# Side-chain requirements of a minibinder against a TonB family protein

The target is an energy transducer TonB family protein from Pseudomonadota.

Target sequence: MGRYVGLLRPMIQQNLHVPAALRAMGLSGKATVEFEISPTGQLLWAKIIQPSPLSAVNRAALAAVKDGGFPPFLKKMPQRNTVFQIDVEVGAGSS

Starting binder sequence: MSAEEILRRLRRYARAMARLRAEHPDEFEEEFRQIMEVLAKAEEFLRRGISDEELAELLPEIFDWEEFSAVIERLLRKYGVEPE

Here is the predicted structure of the unmutated complex.
Amino acid sequence: MGRYVGLLRPMIQQNLHVPAALRAMGLSGKATVEFEISPTGQLLWAKIIQPSPLSAVNRAALAAVKDGGFPPFLKKMPQRNTVFQIDVEVGAGSS
Amino acid sequence: MSAEEILRRLRRYARAMARLRAEHPDEFEEEFRQIMEVLAKAEEFLRRGISDEELAELLPEIFDWEEFSAVIERLLRKYGVEPE
Repeated sequence: MGRYVGLLRPMIQQNLHVPAALRAMGLSGKATVEFEISPTGQLLWAKIIQPSPLSAVNRAALAAVKDGGFPPFLKKMPQRNTVFQIDVEVGAGSS
Repeated sequence: MSAEEILRRLRRYARAMARLRAEHPDEFEEEFRQIMEVLAKAEEFLRRGISDEELAELLPEIFDWEEFSAVIERLLRKYGVEPE
């Protein structure tokens, strides 16, 4: 479980597109996204469970998760739909 | 809405968050940091000659007022604090 989450975080950060307005003002924020993935790596749903006050952060964080091409579960993991929570950092210093 | 009005309302919430932060250290640091950073950057932009009209176009791209106020008011209600 922890090893798989460790794969998810960099993939989500790689998919992240920092909104131009956040870059222009040098702003950053963080949101927590909850999402469910099937054993084949298919995203079933995603939602913000701990929002940033900045809606641009929330939109970017959610889009990064929705744009994910997640890997299949590891063989040692239970092979059933599973819910994850990841903190996503969005902003001018997040590359 | 004008940038001046947006910032005036944001300052109200920032003051409420500051009171909450003083009573509950470290519980709201990320939210408070983000709000204070918006205020600081917006004021810096105005000092550097960005017009109120230009800033009023930029700020809504960063936060939607209804979403923003809902997030902040939920936090304030959790601890019984009202915006000043």

No binding was measured; all structures and effects described here come from computational prediction.

## 1. Positions 32 and 37

The first candidate changes phenylalanine 32 to alanine and glutamate 37 to glutamine, and appears in the model to enhance binding. Both lie in the binder's second helix. Position 32 makes no steady target contact in either form. Gln37 still rests against target Leu27 and adds a hydrogen bond to the backbone of target Ser28, while binder Arg33 loses its own. An amide can donate a hydrogen bond where a carboxylate cannot, but neither mutation is isolated. This candidate becomes the baseline.

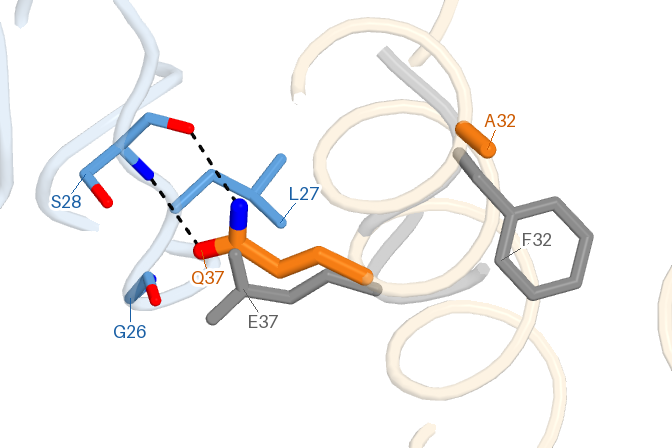
Glutamate 37 to glutamine and phenylalanine 32 to alanine, with old side chains gray, new ones orange, and target Gly26, Leu27 and Ser28 blue. Throughout, dashed lines are the polar contacts of just the one model drawn; only those that persist from model to model count as bonds in the text.

## 2. Position 60

Proline 60 to alanine is evaluated next, and the prediction is favorable. Neither residue holds a target contact, so the interface offers no explanation. Alanine may better support the third helix, since proline lacks a backbone hydrogen-bond donor. The mutation joins the baseline.

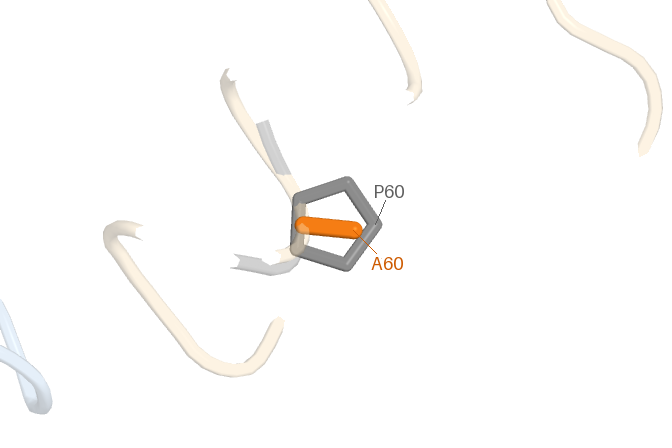
Proline 60 to alanine, with no target residue near enough to draw.

## 3. Positions 41 and 45

For lysine 41 to tyrosine with phenylalanine 45 to alanine, the predicted call is worse. In the second helix, Tyr41 exchanges the lysine's contact with target Leu27 for Met25, while Ala45 no longer reaches Met25. Binder Val38, Leu59 and Ile62 also lose contacts with this hydrophobic pair, suggesting that poorer coverage is the cost.

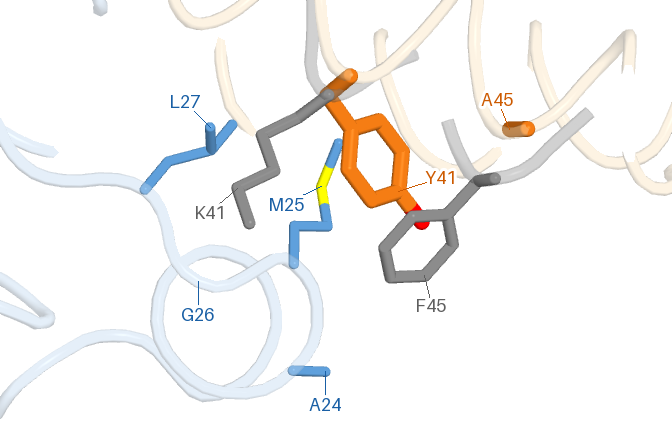
Lysine 41 to tyrosine and phenylalanine 45 to alanine, beside target Met25 and Leu27.

## 4. Positions 35, 37 and 83

Modeled together, isoleucine 35 to valine, glutamine 37 to glutamate and proline 83 to valine appear to leave binding unaffected. Val35 still meets target Pro53, and position 83, near the binder's end, stays out of contact. Glu37 keeps target Leu27 but loses the hydrogen bond to Ser28, which casts doubt on that bond as the source of the first candidate's gain. The baseline stands.

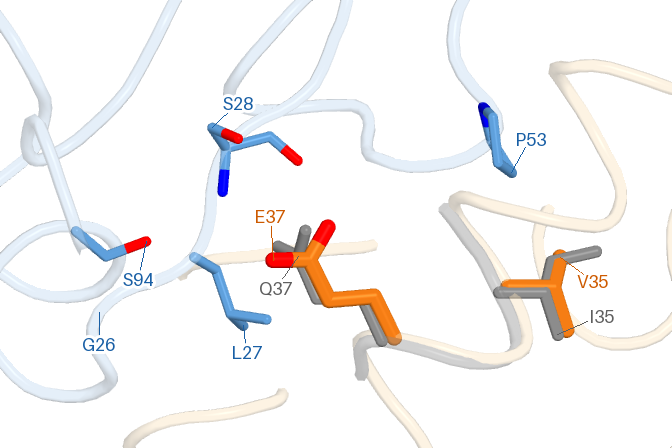
Glutamine 37 to glutamate and isoleucine 35 to valine, near target Leu27, Ser28 and Pro53.

## 5. Positions 62, 63 and 67

Isoleucine 62 to threonine, phenylalanine 63 to histidine and glutamate 67 to histidine receive a strongly unfavorable prediction, with no reliable placement on the target. In the baseline, Ile62 of the third helix nestles among target Ala21, Leu22, Met25, Leu27 and Leu54, and its backbone hydrogen-bonds to those of target Ser55 and Ala56. Binder Phe63 covers target Leu54, whereas Glu67 only grazes Ser55. More polar residues at 62 and 63 plausibly suit this hydrophobic patch poorly.

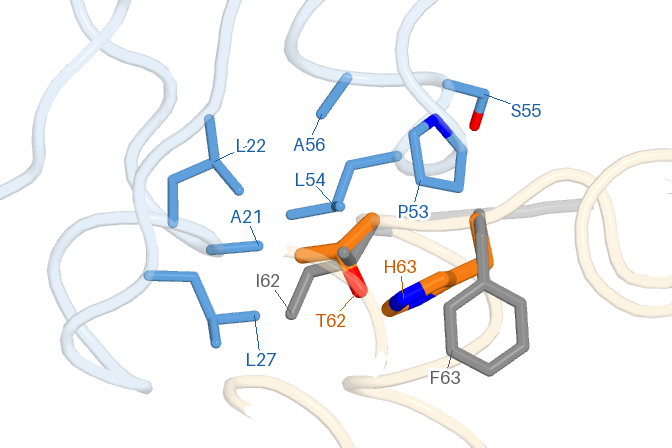
Isoleucine 62 to threonine and phenylalanine 63 to histidine, with target Ala21, Leu22, Leu27 and Leu54.

## 6. Positions 33, 45 and 62

For arginine 33 to proline, phenylalanine 45 to alanine and isoleucine 62 to lysine, the computed call is far worse. The model finds no dependable binding arrangement. Arg33 only brushes target Ser28 and Gly29, but proline could distort its helix. Alanine removes the ring lying against target Met25, and lysine brings charge to the hydrophobic site. Any of these could contribute.

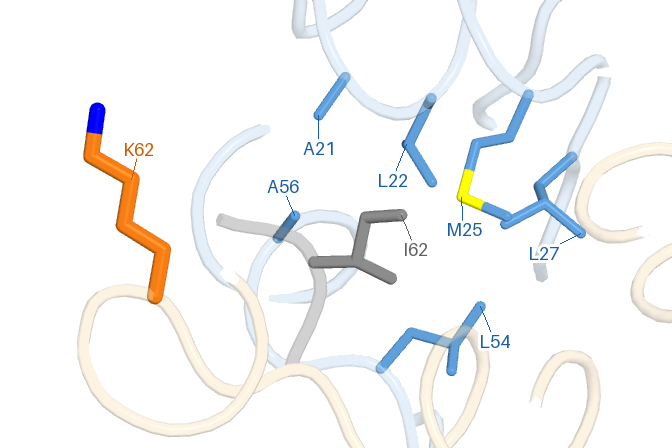
Isoleucine 62 to lysine, laid onto the baseline pose among target Leu22, Met25, Leu27 and Leu54.

## 7. Positions 59 and 62

This candidate models leucine 59 to phenylalanine and isoleucine 62 to aspartate, which appear to impair binding severely. The binder shifts, and Phe59 loses the leucine's contact with target Met25. Asp62 leaves the hydrophobic site to touch target Pro19 and hydrogen-bond to the Ala20 backbone. The cost of burying a carboxylate may drive the move, although it is not tested alone.

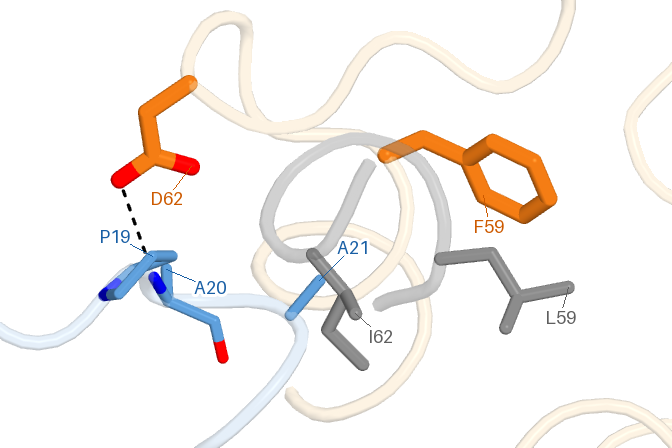
Isoleucine 62 to aspartate and leucine 59 to phenylalanine, with the old binder laid onto the new pose beside target Pro19, Ala20 and Ala21.

## 8. Positions 30 and 31

Glutamate 30 to leucine and glutamate 31 to asparagine, both in the second helix, are predicted to be unfavorable. Leu30 still touches target Lys30 but cannot complement its charge, a possible cause. Asn31 settles against target Pro53, which the glutamate only skims. Elsewhere, binder Phe63 gains a contact, while Ile62, Phe68 and Val71 give up hydrophobic ones.

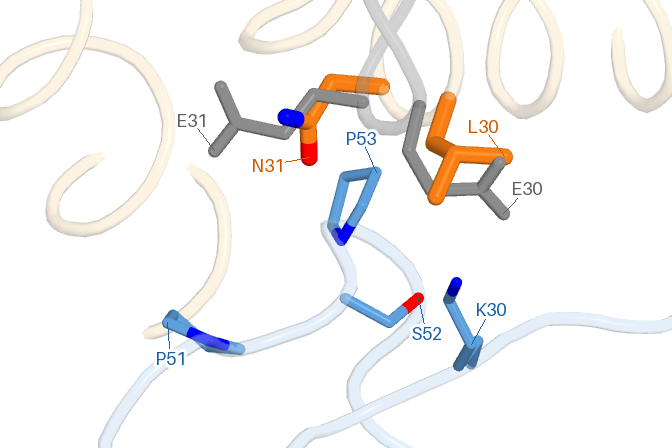
Glutamate 30 to leucine and glutamate 31 to asparagine, near target Lys30 and Pro53.

## 9. Position 62

For isoleucine 62 to tyrosine alone, the predicted call is far worse. No credible complex emerges, showing that a change here is enough to undo the modeled interface. The space between target Leu22, Met25, Leu27 and Leu54 probably accommodates a compact aliphatic group better than a large ring bearing a hydroxyl.

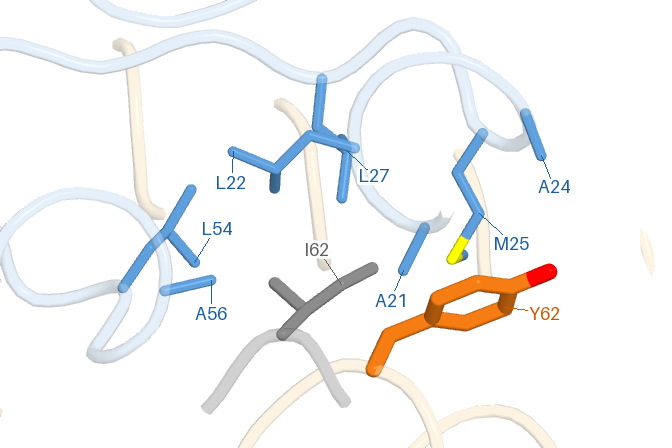
Isoleucine 62 to tyrosine, with target Leu22, Met25, Leu27 and Leu54.

## 10. Position 45

Here the model takes phenylalanine 45 to arginine, which appears to leave binding unchanged. Arg45 maintains contact with target Met25 and hydrogen-bonds to the Ala24 backbone, while binder Leu59 loses its Met25 contact. The new bond may compensate for the missing ring. The baseline keeps phenylalanine.

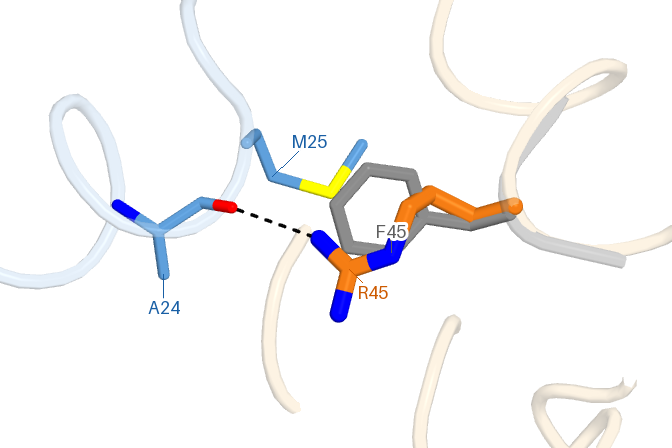
Phenylalanine 45 to arginine, beside target Ala24 and Met25.

## 11. Position 41

Lysine 41 to arginine is evaluated alone, and the prediction is neutral. Arg41 preserves the positive charge and the contact with target Leu27, adding packing against Met25 and a hydrogen bond to its backbone. These extra contacts bring no evident gain, and the baseline stands.

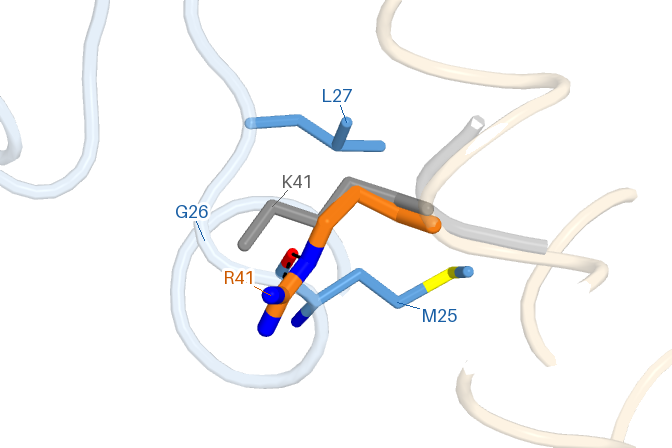
Lysine 41 to arginine, beside target Met25, Gly26 and Leu27.

## 12. Positions 37 and 58

For glutamine 37 to arginine with leucine 58 to histidine, the computed call is much worse. Arg37 makes only glancing contact with target Leu27 and Ser28, losing the glutamine's hydrogen bond. In the third helix, His58 retains target Met25 but loses Ala21. Since candidate 4 tolerates losing that bond, reduced packing or histidine's polarity seems the likelier cause.

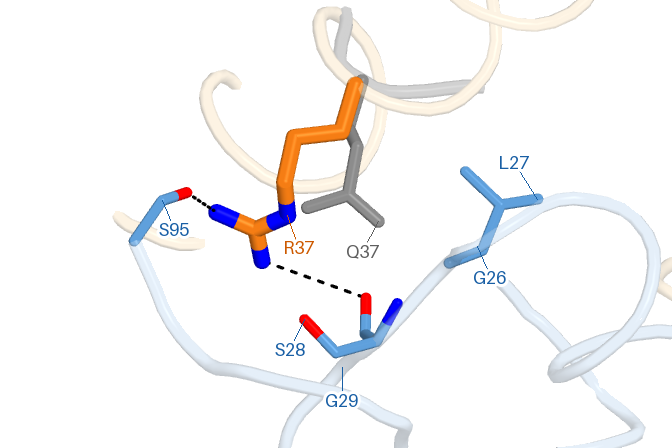
Glutamine 37 to arginine, near target Leu27, Ser28 and Gly29.

## 13. Positions 28, 38 and 41

Phenylalanine 28 to serine, valine 38 to leucine and lysine 41 to arginine together appear to enhance modeled binding. Binder position 28 lies in a loop, without steady target contact before or after. Leu38, in the second helix, keeps target Leu27 but loses Leu54, and Arg41 repeats its contacts from candidate 11. As arginine alone is neutral, the gain presumably involves the other mutations, though the contacts do not show how. All three enter the baseline.

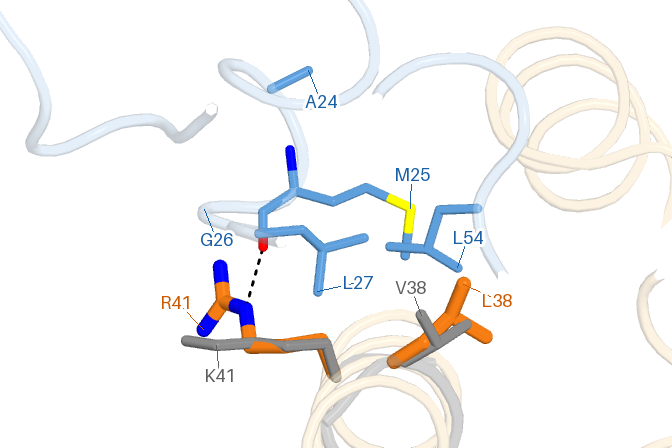
Lysine 41 to arginine and valine 38 to leucine, with target Met25, Leu27 and Leu54.

## 14. Positions 35, 45 and 66

Isoleucine 35 to valine, phenylalanine 45 to arginine and glutamate 66 to aspartate receive a neutral prediction. The shorter Val35 loses target Pro53, while Arg45 again meets target Met25 and hydrogen-bonds to the Ala24 backbone. Position 66, in the fourth helix, remains out of contact. New hydrogen bonds from binder Glu31 and Arg33 may offset losses elsewhere. The baseline is retained.

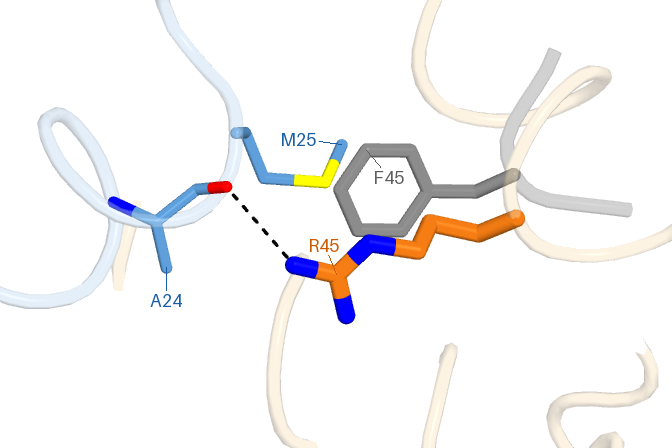
Phenylalanine 45 to arginine, with target Ala24 and Met25.

## 15. Positions 38, 41 and 62

For leucine 38 to serine, arginine 41 to methionine and isoleucine 62 to phenylalanine, the predicted call is far worse. The binder cannot be placed with confidence. Serine removes hydrophobic bulk next to target Leu27, and methionine cannot reproduce arginine's hydrogen bond to target Met25. Phe62 may crowd its site, as tyrosine seems to, but the effects cannot be separated.

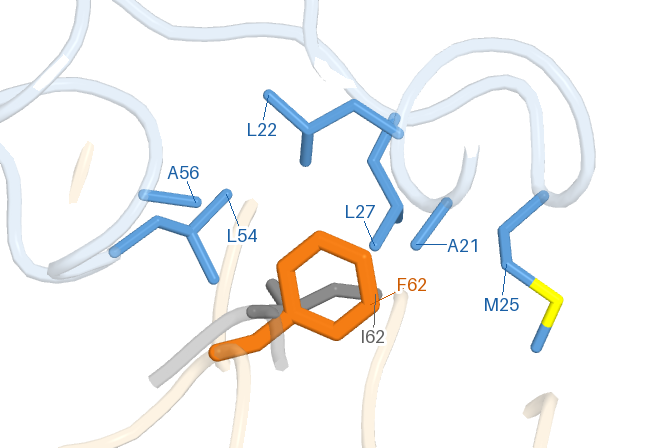
Isoleucine 62 to phenylalanine, among target Leu22, Met25, Leu27 and Leu54.

## 16. Position 68

The modeled mutation is phenylalanine 68 to methionine, and binding appears unaffected. From the fourth helix, Met68 still reaches target Pro53 but no longer Leu54, and binder Leu38 and Leu55 also lose contacts. A flexible hydrophobic chain seems sufficient here, though the baseline keeps the ring.

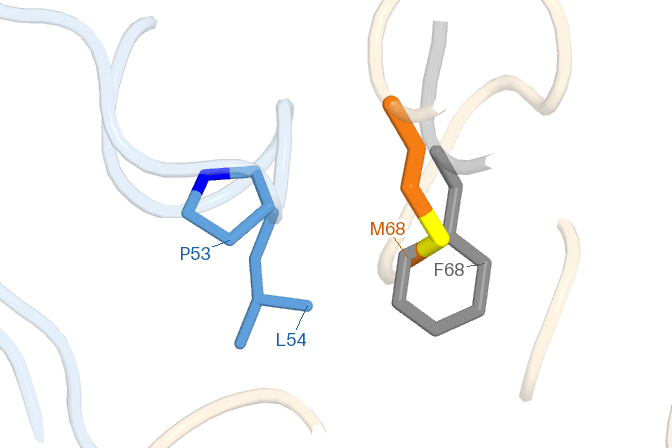
Phenylalanine 68 to methionine, beside target Pro53 and Leu54.

## 17. Position 63

Phenylalanine 63 to isoleucine is evaluated, and the predicted effect is neutral. This loop residue covers target Leu54 in either form, while binder Leu38 gains contact with Leu54 and Phe68 loses it. Hydrophobicity seems to matter more than aromaticity. The baseline is unchanged.

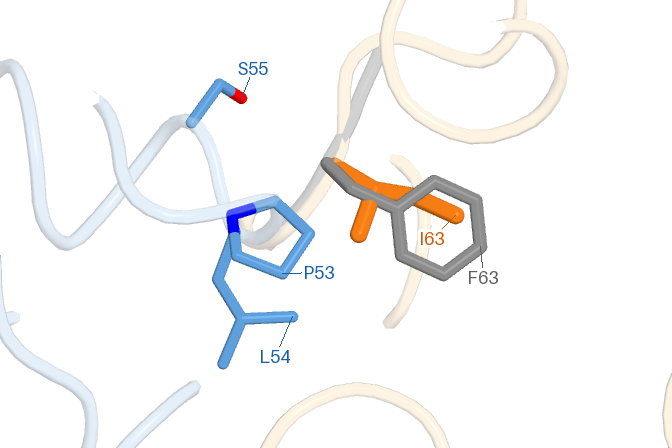
Phenylalanine 63 to isoleucine, near target Pro53, Leu54 and Ser55.

## 18. Position 45

For phenylalanine 45 to methionine, the computed call is worse. Met45 still touches target Met25, but binder Glu31 and Gln34 lose target Pro53, and Gln34 loses its hydrogen bond to target Lys30. Gains at binder Arg33 and Val71 evidently do not compensate. Methionine offers neither a flat ring nor arginine's hydrogen bond, which may explain the difference, although similar distant changes are tolerated in candidate 14.

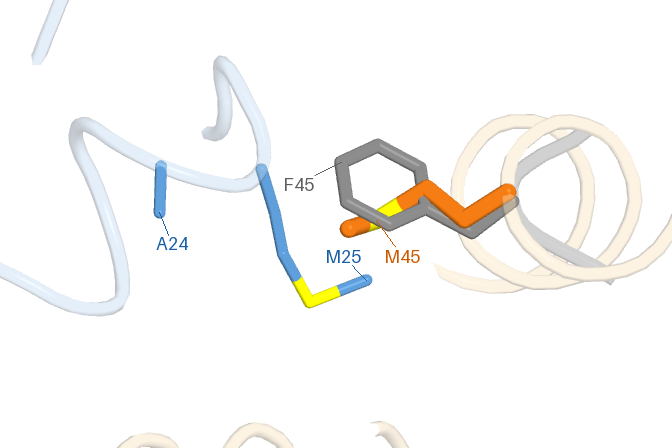
Phenylalanine 45 to methionine, beside target Ala24 and Met25.

## What the target wants from a binder

The best design is candidate 13, which also carries the mutations of candidates 1 and 2. It is predicted to bind far better than the starting design, with a confidently modeled interface.

Final binder sequence: MSAEEILRRLRRYARAMARLRAEHPDESEEEARQIMQLLARAEEFLRRGISDEELAELLAEIFDWEEFSAVIERLLRKYGVEPE

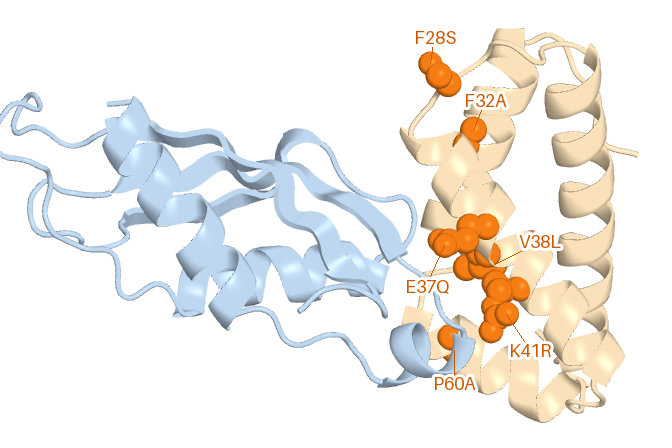
The final complex, with the target pale blue, the binder pale orange, and side chains that differ from the start as orange spheres.

The predictions favor an interface centered on binder Ile62, which fills the hydrophobic site formed by target Ala21, Leu22, Met25, Leu27 and Leu54. Every candidate with a polar, charged or aromatic replacement there fares far worse, although only tyrosine is tested alone.

Around this center, the models favor hydrophobic cover: binder Leu38 against target Leu27, and binder Leu58 and Leu59 against target Met25. Target Pro53 and Leu54 are less selective, accepting phenylalanine or isoleucine at binder position 63 and phenylalanine or methionine at 68. At the rim, the predictions support lysine or arginine at 41, phenylalanine or arginine at 45, and glutamine or glutamate at 37. They also favor alanine over proline at 60, away from the target.

Methionine at 45 is disfavored. With less certainty, because they arise only in combinations, so are alanine at 45, tyrosine at 41, arginine at 37, polar residues at 38, 58 and 63, and loss of the glutamates at 30 and 31. Additional hydrogen bonds at the rim do not by themselves improve predicted binding.